# Editing a minibinder against a LuxR family regulator

The target is a two-component transcriptional regulator of the LuxR family, from Nocardiopsis.

Target sequence: MDNPGFPRPHTPEVSHEKGTGPLITRVLIIGDQDVVRLGLCTAFEATQDIKVVGTTGDLRVAVARARQLRPDVAVVDMAALGERGNEVVRELSELDDPRVRVLALAVPSDRDNLVSCLRAGACGYILTGSDMSVITDAVRSLREGHTVLDPAVVGTVVEEFVRYEAAVCVGADDPDSCWKEQFTDREKDVVALVATGASNAEIAGVLGLSETTIKSHVSSVLAKRGLRNRVQLVVWAFRSGLVPVRGRDAVL

Starting binder: DDDDDDDDEDEEIARIMSIIADTLIEQLEKGAISPEEAAGYVELMKLFRNFLEDLEDDGDDDDDEYEEAKDKINLFFELYDEFEAQ

Here is the predicted structure of the unmutated complex.
Amino acid sequence: MDNPGFPRPHTPEVSHEKGTGPLITRVLIIGDQDVVRLGLCTAFEATQDIKVVGTTGDLRVAVARARQLRPDVAVVDMAALGERGNEVVRELSELDDPRVRVLALAVPSDRDNLVSCLRAGACGYILTGSDMSVITDAVRSLREGHTVLDPAVVGTVVEEFVRYEAAVCVGADDPDSCWKEQFTDREKDVVALVATGASNAEIAGVLGLSETTIKSHVSSVLAKRGLRNRVQLVVWAFRSGLVPVRGRDAVL
Amino acid sequence: DDDDDDDDEDEEIARIMSIIADTLIEQLEKGAISPEEAAGYVELMKLFRNFLEDLEDDGDDDDDEYEEAKDKINLFFELYDEFEAQ
């Protein structure tokens, strides 16, 4: 049983470029808030399996420090950094020798950058106000190759993801225009069912067609509207008034 | 020009879907969310599955990101169905 926050005896460590058996996670802490960096240092140093190999408050040198220190995980305090934080996340995530897993820490007011941070390559995203045990566990999970998303932001990620996909939907500027004339009657039936969340197999069953035929109709509809994927099609269908809005469907 | 944007975006989308699914799976396994709360995400997971199904039709069946996302979405449904059966 892990007992986070309870100090463990430390064994003096002689540094090696490869872990020859010990499971020591090497962490670089990046962020411009001294109190946050100190708190993270204190929490990590209280463990026996996480070692802080460096800290920096200067984003301009963060990537160079990562190359020099070769951490397993970079913990980036995103608070008040905005787009500059996403740039650092992207550059860190692009390092390929050695690979660095990025854990982003953010405050709730940073929600506007959440999806951008994940798209930049962050492997984990945790709210700064979380217990330190949650943060240390996230570092361990990232070291093992897993991803971590704070459960409190899942709904926000979903909403921002849908909104992002909707923002790239070209041609939704006049929903009453001539879009109904662009689609065949069969394509309209398919779009309506796609918007309900039905799979191609389910649509094929309802319409008495093969799955291959349904896939062709979906592809044709996507091409006619300039839509890139099924998520965009669903969002477009709701915004165009093709499918009535109901309960949770209103989020779309 | 379709050269370097569409495939990269689909992989990023699949990775985000995988992260969301992984988080929901963990919360369900820990009992940190109830099956009723998880039910609110069932429609989202269906949308993700359908998105990935469309990519298989395009012949991009060898991408590790797509397969990882599919596996996690399927695991979410298996866990959810087990909780519903109780």

All structures and binding outcomes here come from computational prediction, not from measurement.

## Round 1

What do G40K, K46H and A85S do together to the starting binder, our first reference?

They are predicted to be harmless, with little net change, so the reference (the best design so far) stays. Binder positions 40 in helix 2 and 85 in helix 3 have no lasting hold on the target before or after. H46 gives up only a faint touch on target G197.

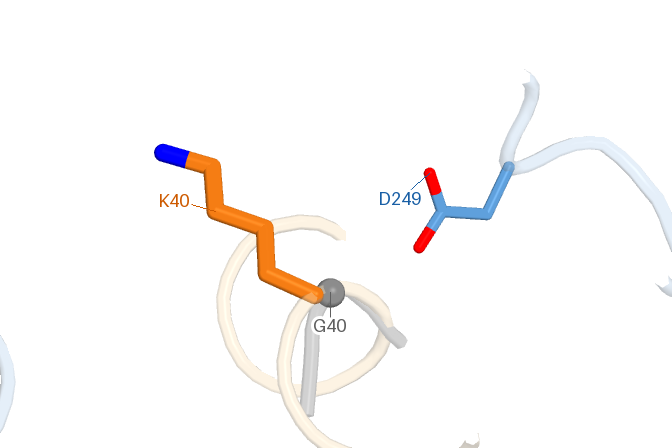
G40K near target D249, with the old binder laid onto the new pose, the old side chain gray, the new one orange and target residues blue. Dashes in these pictures mark polar contacts in a single prediction; some don't hold up in repeat predictions, and the text doesn't count them.

## Round 2

How does R15K, in helix 1, fare?

It gives a poorer predicted binder and is dropped. Binder R15 hydrogen-bonds to the backbone of target L118 and A122 and rests against G121. Lysine keeps the charge, yet this variant cannot be placed reliably on the target. Arginine's longer reach and branched set of hydrogen-bond donors probably matter more than charge alone.

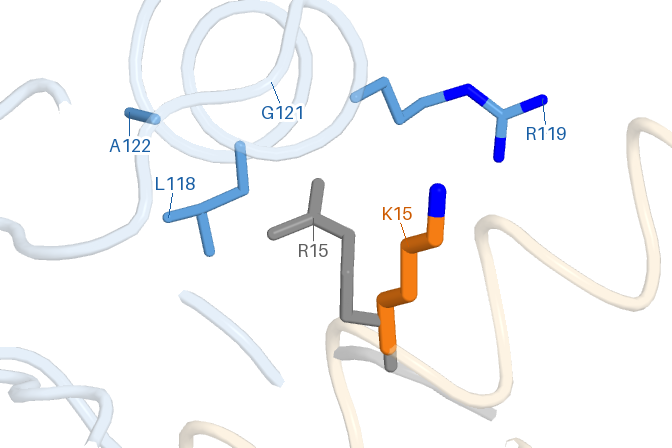
R15K with target L118, R119, G121 and A122.

## Round 3

What follows from combining E9D, I13F and Q27Y in helix 1?

The set is computed to be unfavorable and is discarded. In the reference, binder E9 forms salt bridges with target R119 and R228, I13 meets target F161, and Q27 meets target P151. The variant's binding arrangement is uncertain, so neither the shorter acid nor either new ring can be singled out.

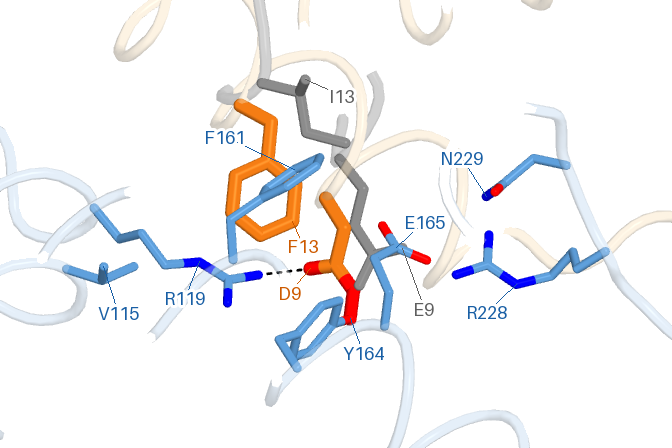
I13F and E9D with target residues including R119, F161 and R228.

## Round 4

What happens with Y41K in helix 2?

It is predicted to be tolerated, without improving on the reference, and is not kept. The tyrosine lies against target V154, which lysine only grazes. Meanwhile, binder E53 and D54 gain backbone hydrogen bonds to target K215, perhaps offsetting the lost hydrophobic contact.

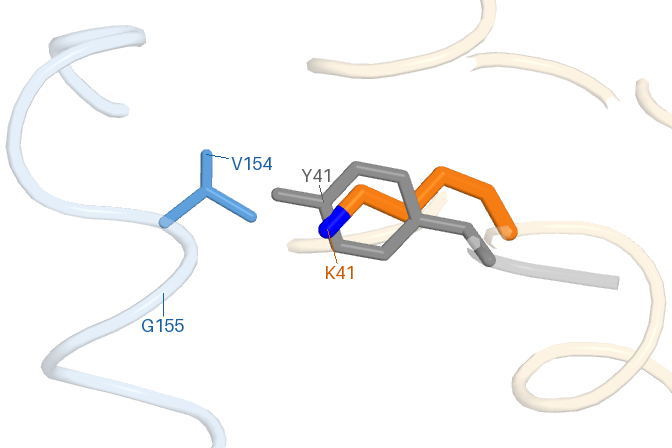
Y41K with target V154 and G155.

## Round 5

What is the effect of D58M, also in helix 2?

It is a predicted gain and becomes the reference. Neither side chain engages the target consistently. Elsewhere, binder I16 gains contact with target F161 and L47 with target R230, while T23 leaves target P151. Removing a charge from a very acidic stretch may help indirectly, but no direct contact explains the result.

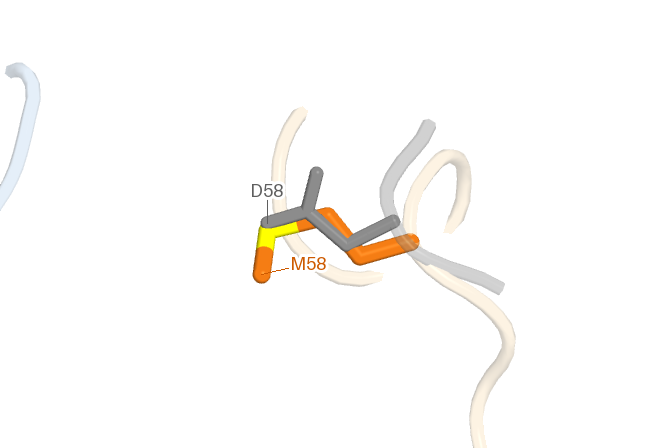
D58M, with no target residue close enough to be drawn.

## Round 6

How do E9S, R15M and D57E perform together?

They bring a large predicted loss and are dropped. The variant has no dependable placement on the target. Serine cannot reproduce binder E9's salt bridge with target R119, and methionine's side chain cannot donate R15's hydrogen bonds to the target backbone. D57E lengthens the acid paired with target K215. Round 2 makes position 15 a suspect, though the blame cannot be apportioned.

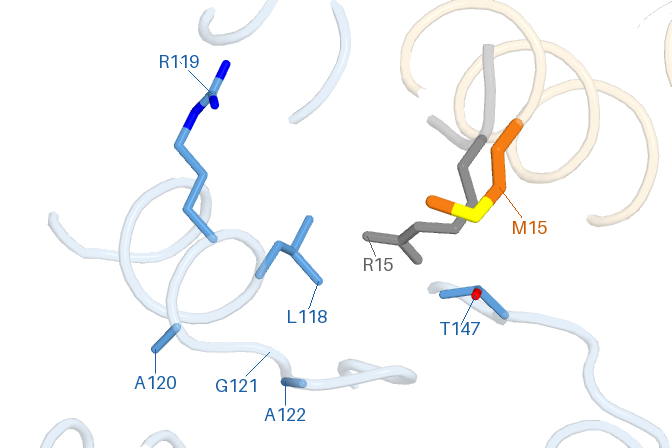
R15M with target L118, R119, A120, G121, A122 and T147.

## Round 7

What does G40I do in helix 2?

It is predicted to be harmful, so glycine stays. Binder G40 brushes target R248, whereas isoleucine finds no regular partner, and the two contacts gained in round 5 disappear. Lysine was tolerated here within round 1's set, so size alone is an unlikely cause. Isoleucine's branching near the backbone might be less suitable.

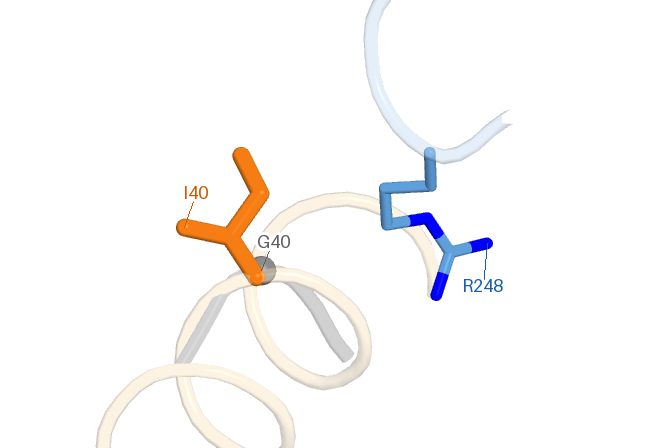
G40I with target R248.

## Round 8

Where does E43Q, in helix 2, leave the design?

It yields a better predicted binder, which becomes the reference. Binder E43 just reaches target T196, while glutamine also skims G197, D249 and L252. A neutral amide plausibly sits more comfortably than an acid near target D249. The gain comes even though binder I16 loses contact with target F161.

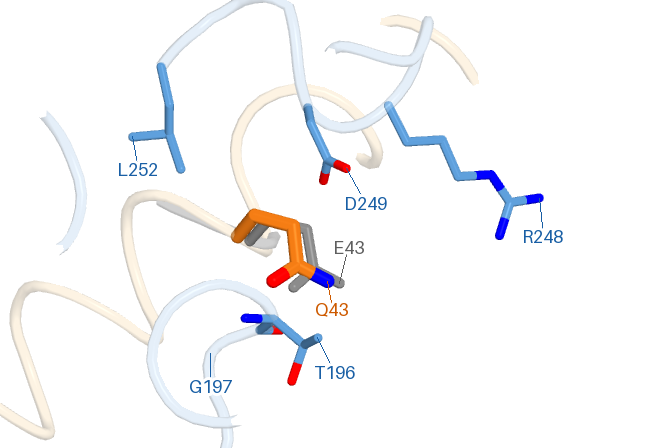
E43Q with target T196, G197, R248, D249 and L252.

## Round 9

What comes of L44W, K46H and D54Q, all in helix 2?

They are predicted to be severely damaging and are discarded. Tryptophan keeps binder L44's contact with target V158 and adds V162, while H46 loosens contact with target G197. Q54 still lies against target R230 but cannot form D54's salt bridge. Helix 1 gains some contacts, but binder E9 and D10 lose interactions with target R228, and E12 with target R119.

K46H was part of a harmless set in round 1, so the bulky ring or the missing charge seems more likely responsible.

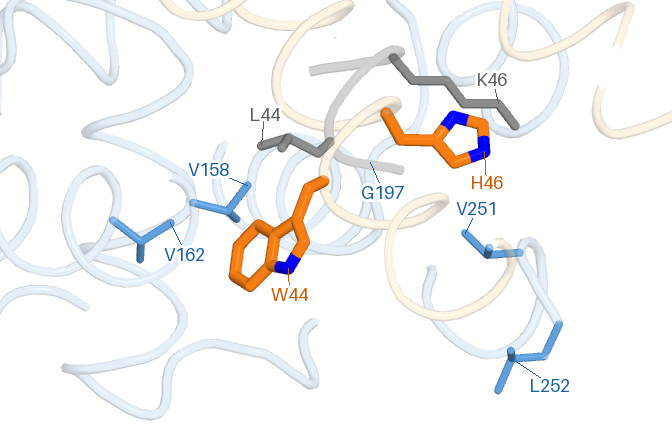
L44W and K46H with target V158, V162, G197, V251 and L252.

## Round 10

How does I19M, in helix 1, compare?

It is computed to be about neutral and is not adopted in this round. Binder I19 touches target T147 and L149, while methionine keeps T147 and trades L149 for L118. Binder T23 gains contacts with target P151 and the backbone of L149. One hydrophobic fit appears to replace another of similar worth.

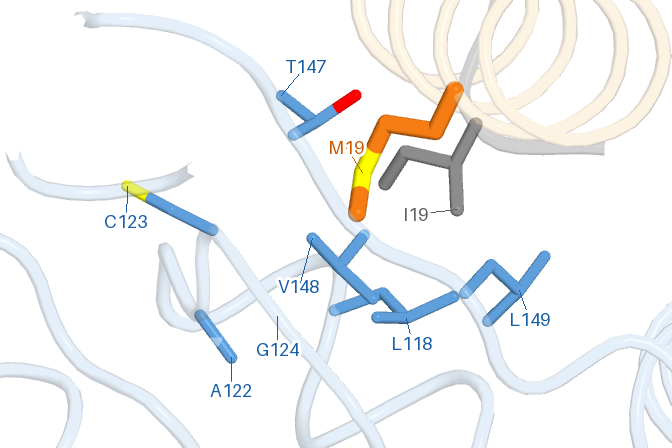
I19M with target residues including L118, T147 and L149.

## Round 11

What is the result of E12D in helix 1?

It is a predicted loss, and glutamate stays. Both acids lie against target R119 and form a salt bridge with it, so the local contacts do not explain the difference. Binder D57 now sits near the like-charged target E211. Aspartate's shorter reach or weaker preference for helices may also contribute.

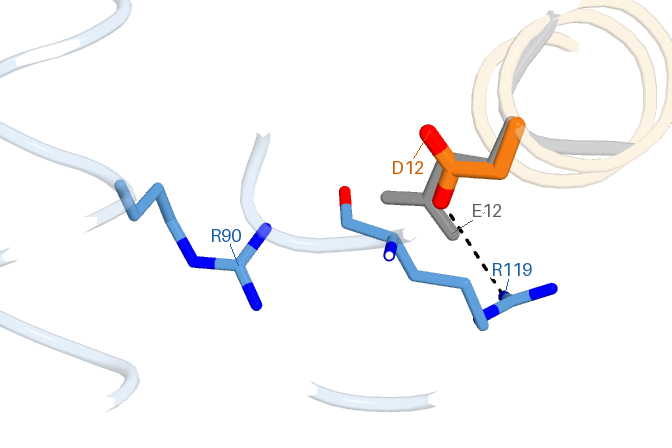
E12D with target R90 and R119.

## Round 12

And what about E12Y at the same position?

It is predicted to be tolerated, with no clear gain, so the reference is unchanged. Tyrosine lies against target R119 without a salt bridge, while binder E9 picks up one with that arginine. Taken with round 11, this suggests that a negative charge at position 12 is neither essential nor sufficient.

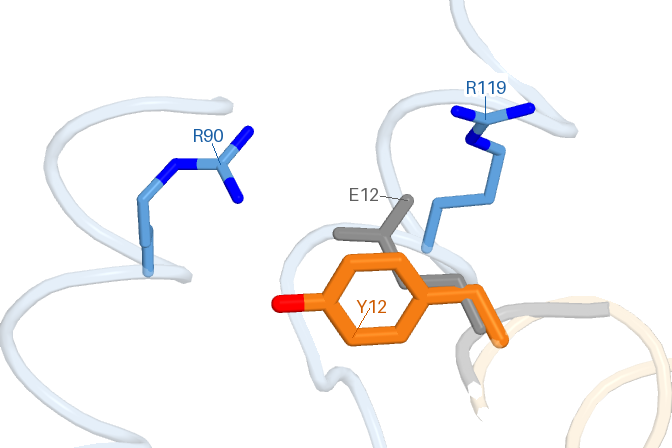
E12Y with target R90 and R119.

## Round 13

How does the design respond to I16R in helix 1?

The edit is computed to be strongly unfavorable and is dropped. Binder I16 rests against target R119 in the reference and has met target L118 and F161 in other models. With arginine, no trustworthy complex emerges. A positive charge probably suits neither this hydrophobic patch nor the neighboring target arginine.

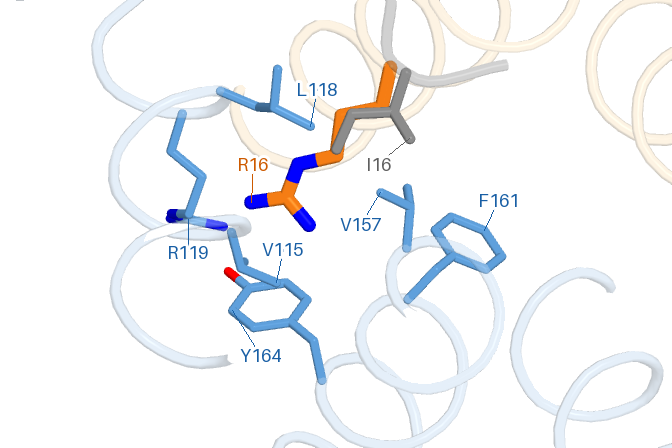
I16R with target residues including L118, R119, V157 and F161.

## Round 14

What does L47V bring to helix 2?

It is predicted to be advantageous and is carried forward. Valine keeps leucine's contacts with target V231 and V234 but lets go of R230. Binder R15 gains a hydrogen bond to the backbone of target A122, I16 regains target F161, and G40 forms a backbone-to-backbone hydrogen bond with target V251. The smaller side chain may let both helices settle more closely.

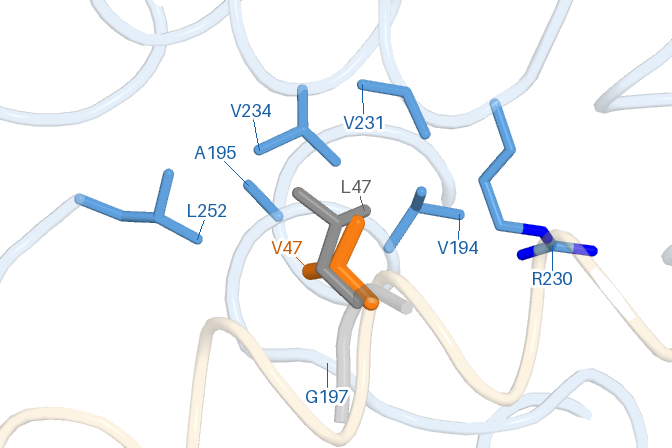
L47V with target residues including R230, V231 and V234.

## Round 15

What is the joint effect of I13N, M17F and D22S in helix 1?

They are predicted to be harmless but no better, and are not kept. Binder N13 retains contact with target F161 and adds a hydrogen bond to R119. F17 reaches target F161 and V231, where methionine only grazed V231. However, S22 loses D22's hydrogen bond to target T147, and binder I16 leaves target F161. These changes may cancel out.

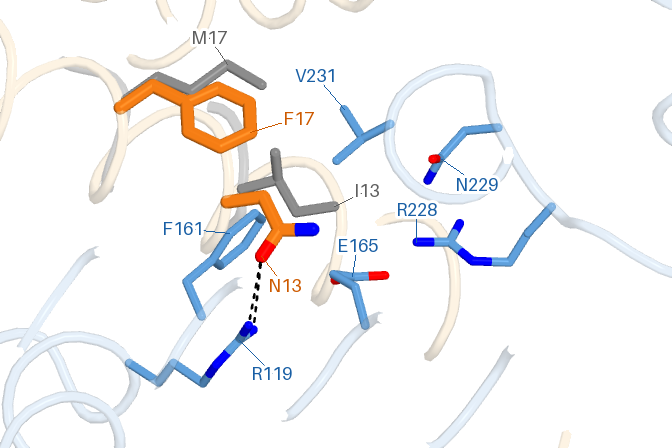
I13N and M17F with target residues including R119, F161 and V231.

## Round 16

What happens when I19M is combined with T23G and D64E?

The result is a far better predicted binder and the new reference. Binder M19 keeps isoleucine's contacts with target T147 and L149 and extends to L118, C123 and G124. G23 only skims target L149 and V154, where threonine sat firmly. In helix 3, E64 forms salt bridges with target R99 and R101, which the shorter aspartate did not engage. Binder S18 gains a backbone hydrogen bond to target T147, while D22 loses its bond to that residue.

I19M alone was neutral on an earlier reference. Glycine may make room for helix 1 to approach while glutamate anchors helix 3, but no edit's share is isolated.

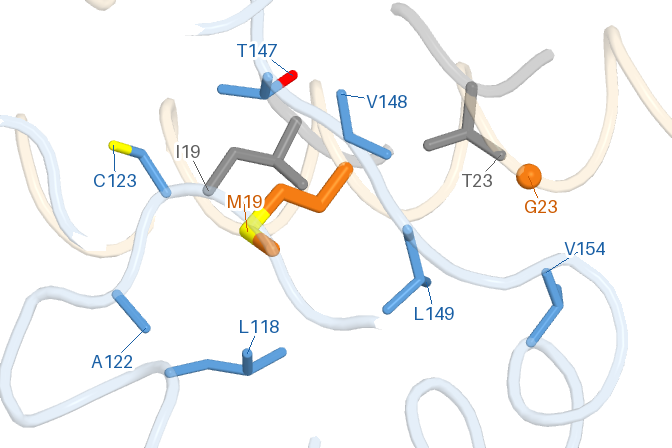
I19M and T23G with target residues including L118, C123, T147, L149 and V154.

## What this target wants

The best design overall comes from round 16 and carries I19M, T23G, E43Q, L47V, D58M and D64E. It is a far better predicted binder than the start, with a confidently modelled interface.

Final binder: DDDDDDDDEDEEIARIMSMIADGLIEQLEKGAISPEEAAGYVQLMKVFRNFLEDLEDMGDDDDEEYEEAKDKINLFFELYDEFEAQ

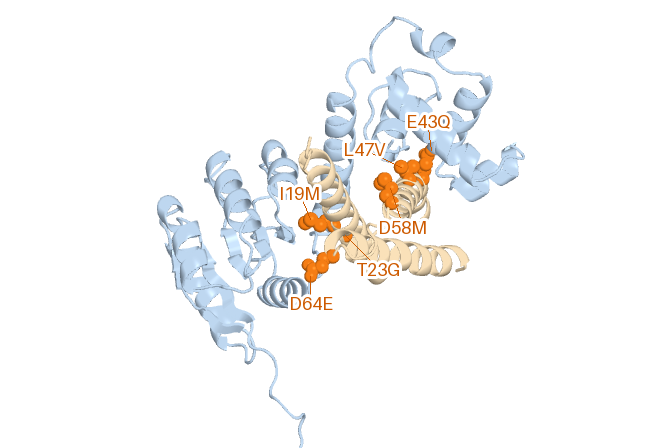
The final complex, with the target pale blue, the binder pale orange and side chains that differ from the start as orange spheres.

In binder helix 1, the predictions favor arginine at 15 for the target backbone around L118, and hydrophobic residues at 16 and 19 for target L118, F161 and L149. Methionine at 19 does best in combination with glycine at 23 and glutamate at 64, which faces target R99 and R101. Position 12 accepts glutamate or tyrosine against target R119.

In helix 2, they favor neutral glutamine at 43, compact valine at 47 against target V231 and V234, and methionine over aspartate at 58. The final model also retains L44 against target V158 and salt bridges from binder E9, D54 and D57 to target R228, R230 and K215 respectively, though none was tested alone.

The predictions argue against lysine at 15, arginine at 16, aspartate at 12 and isoleucine at 40. With less certainty, they also discourage combining bulky replacements with changes to the acids that pair with the target's arginines.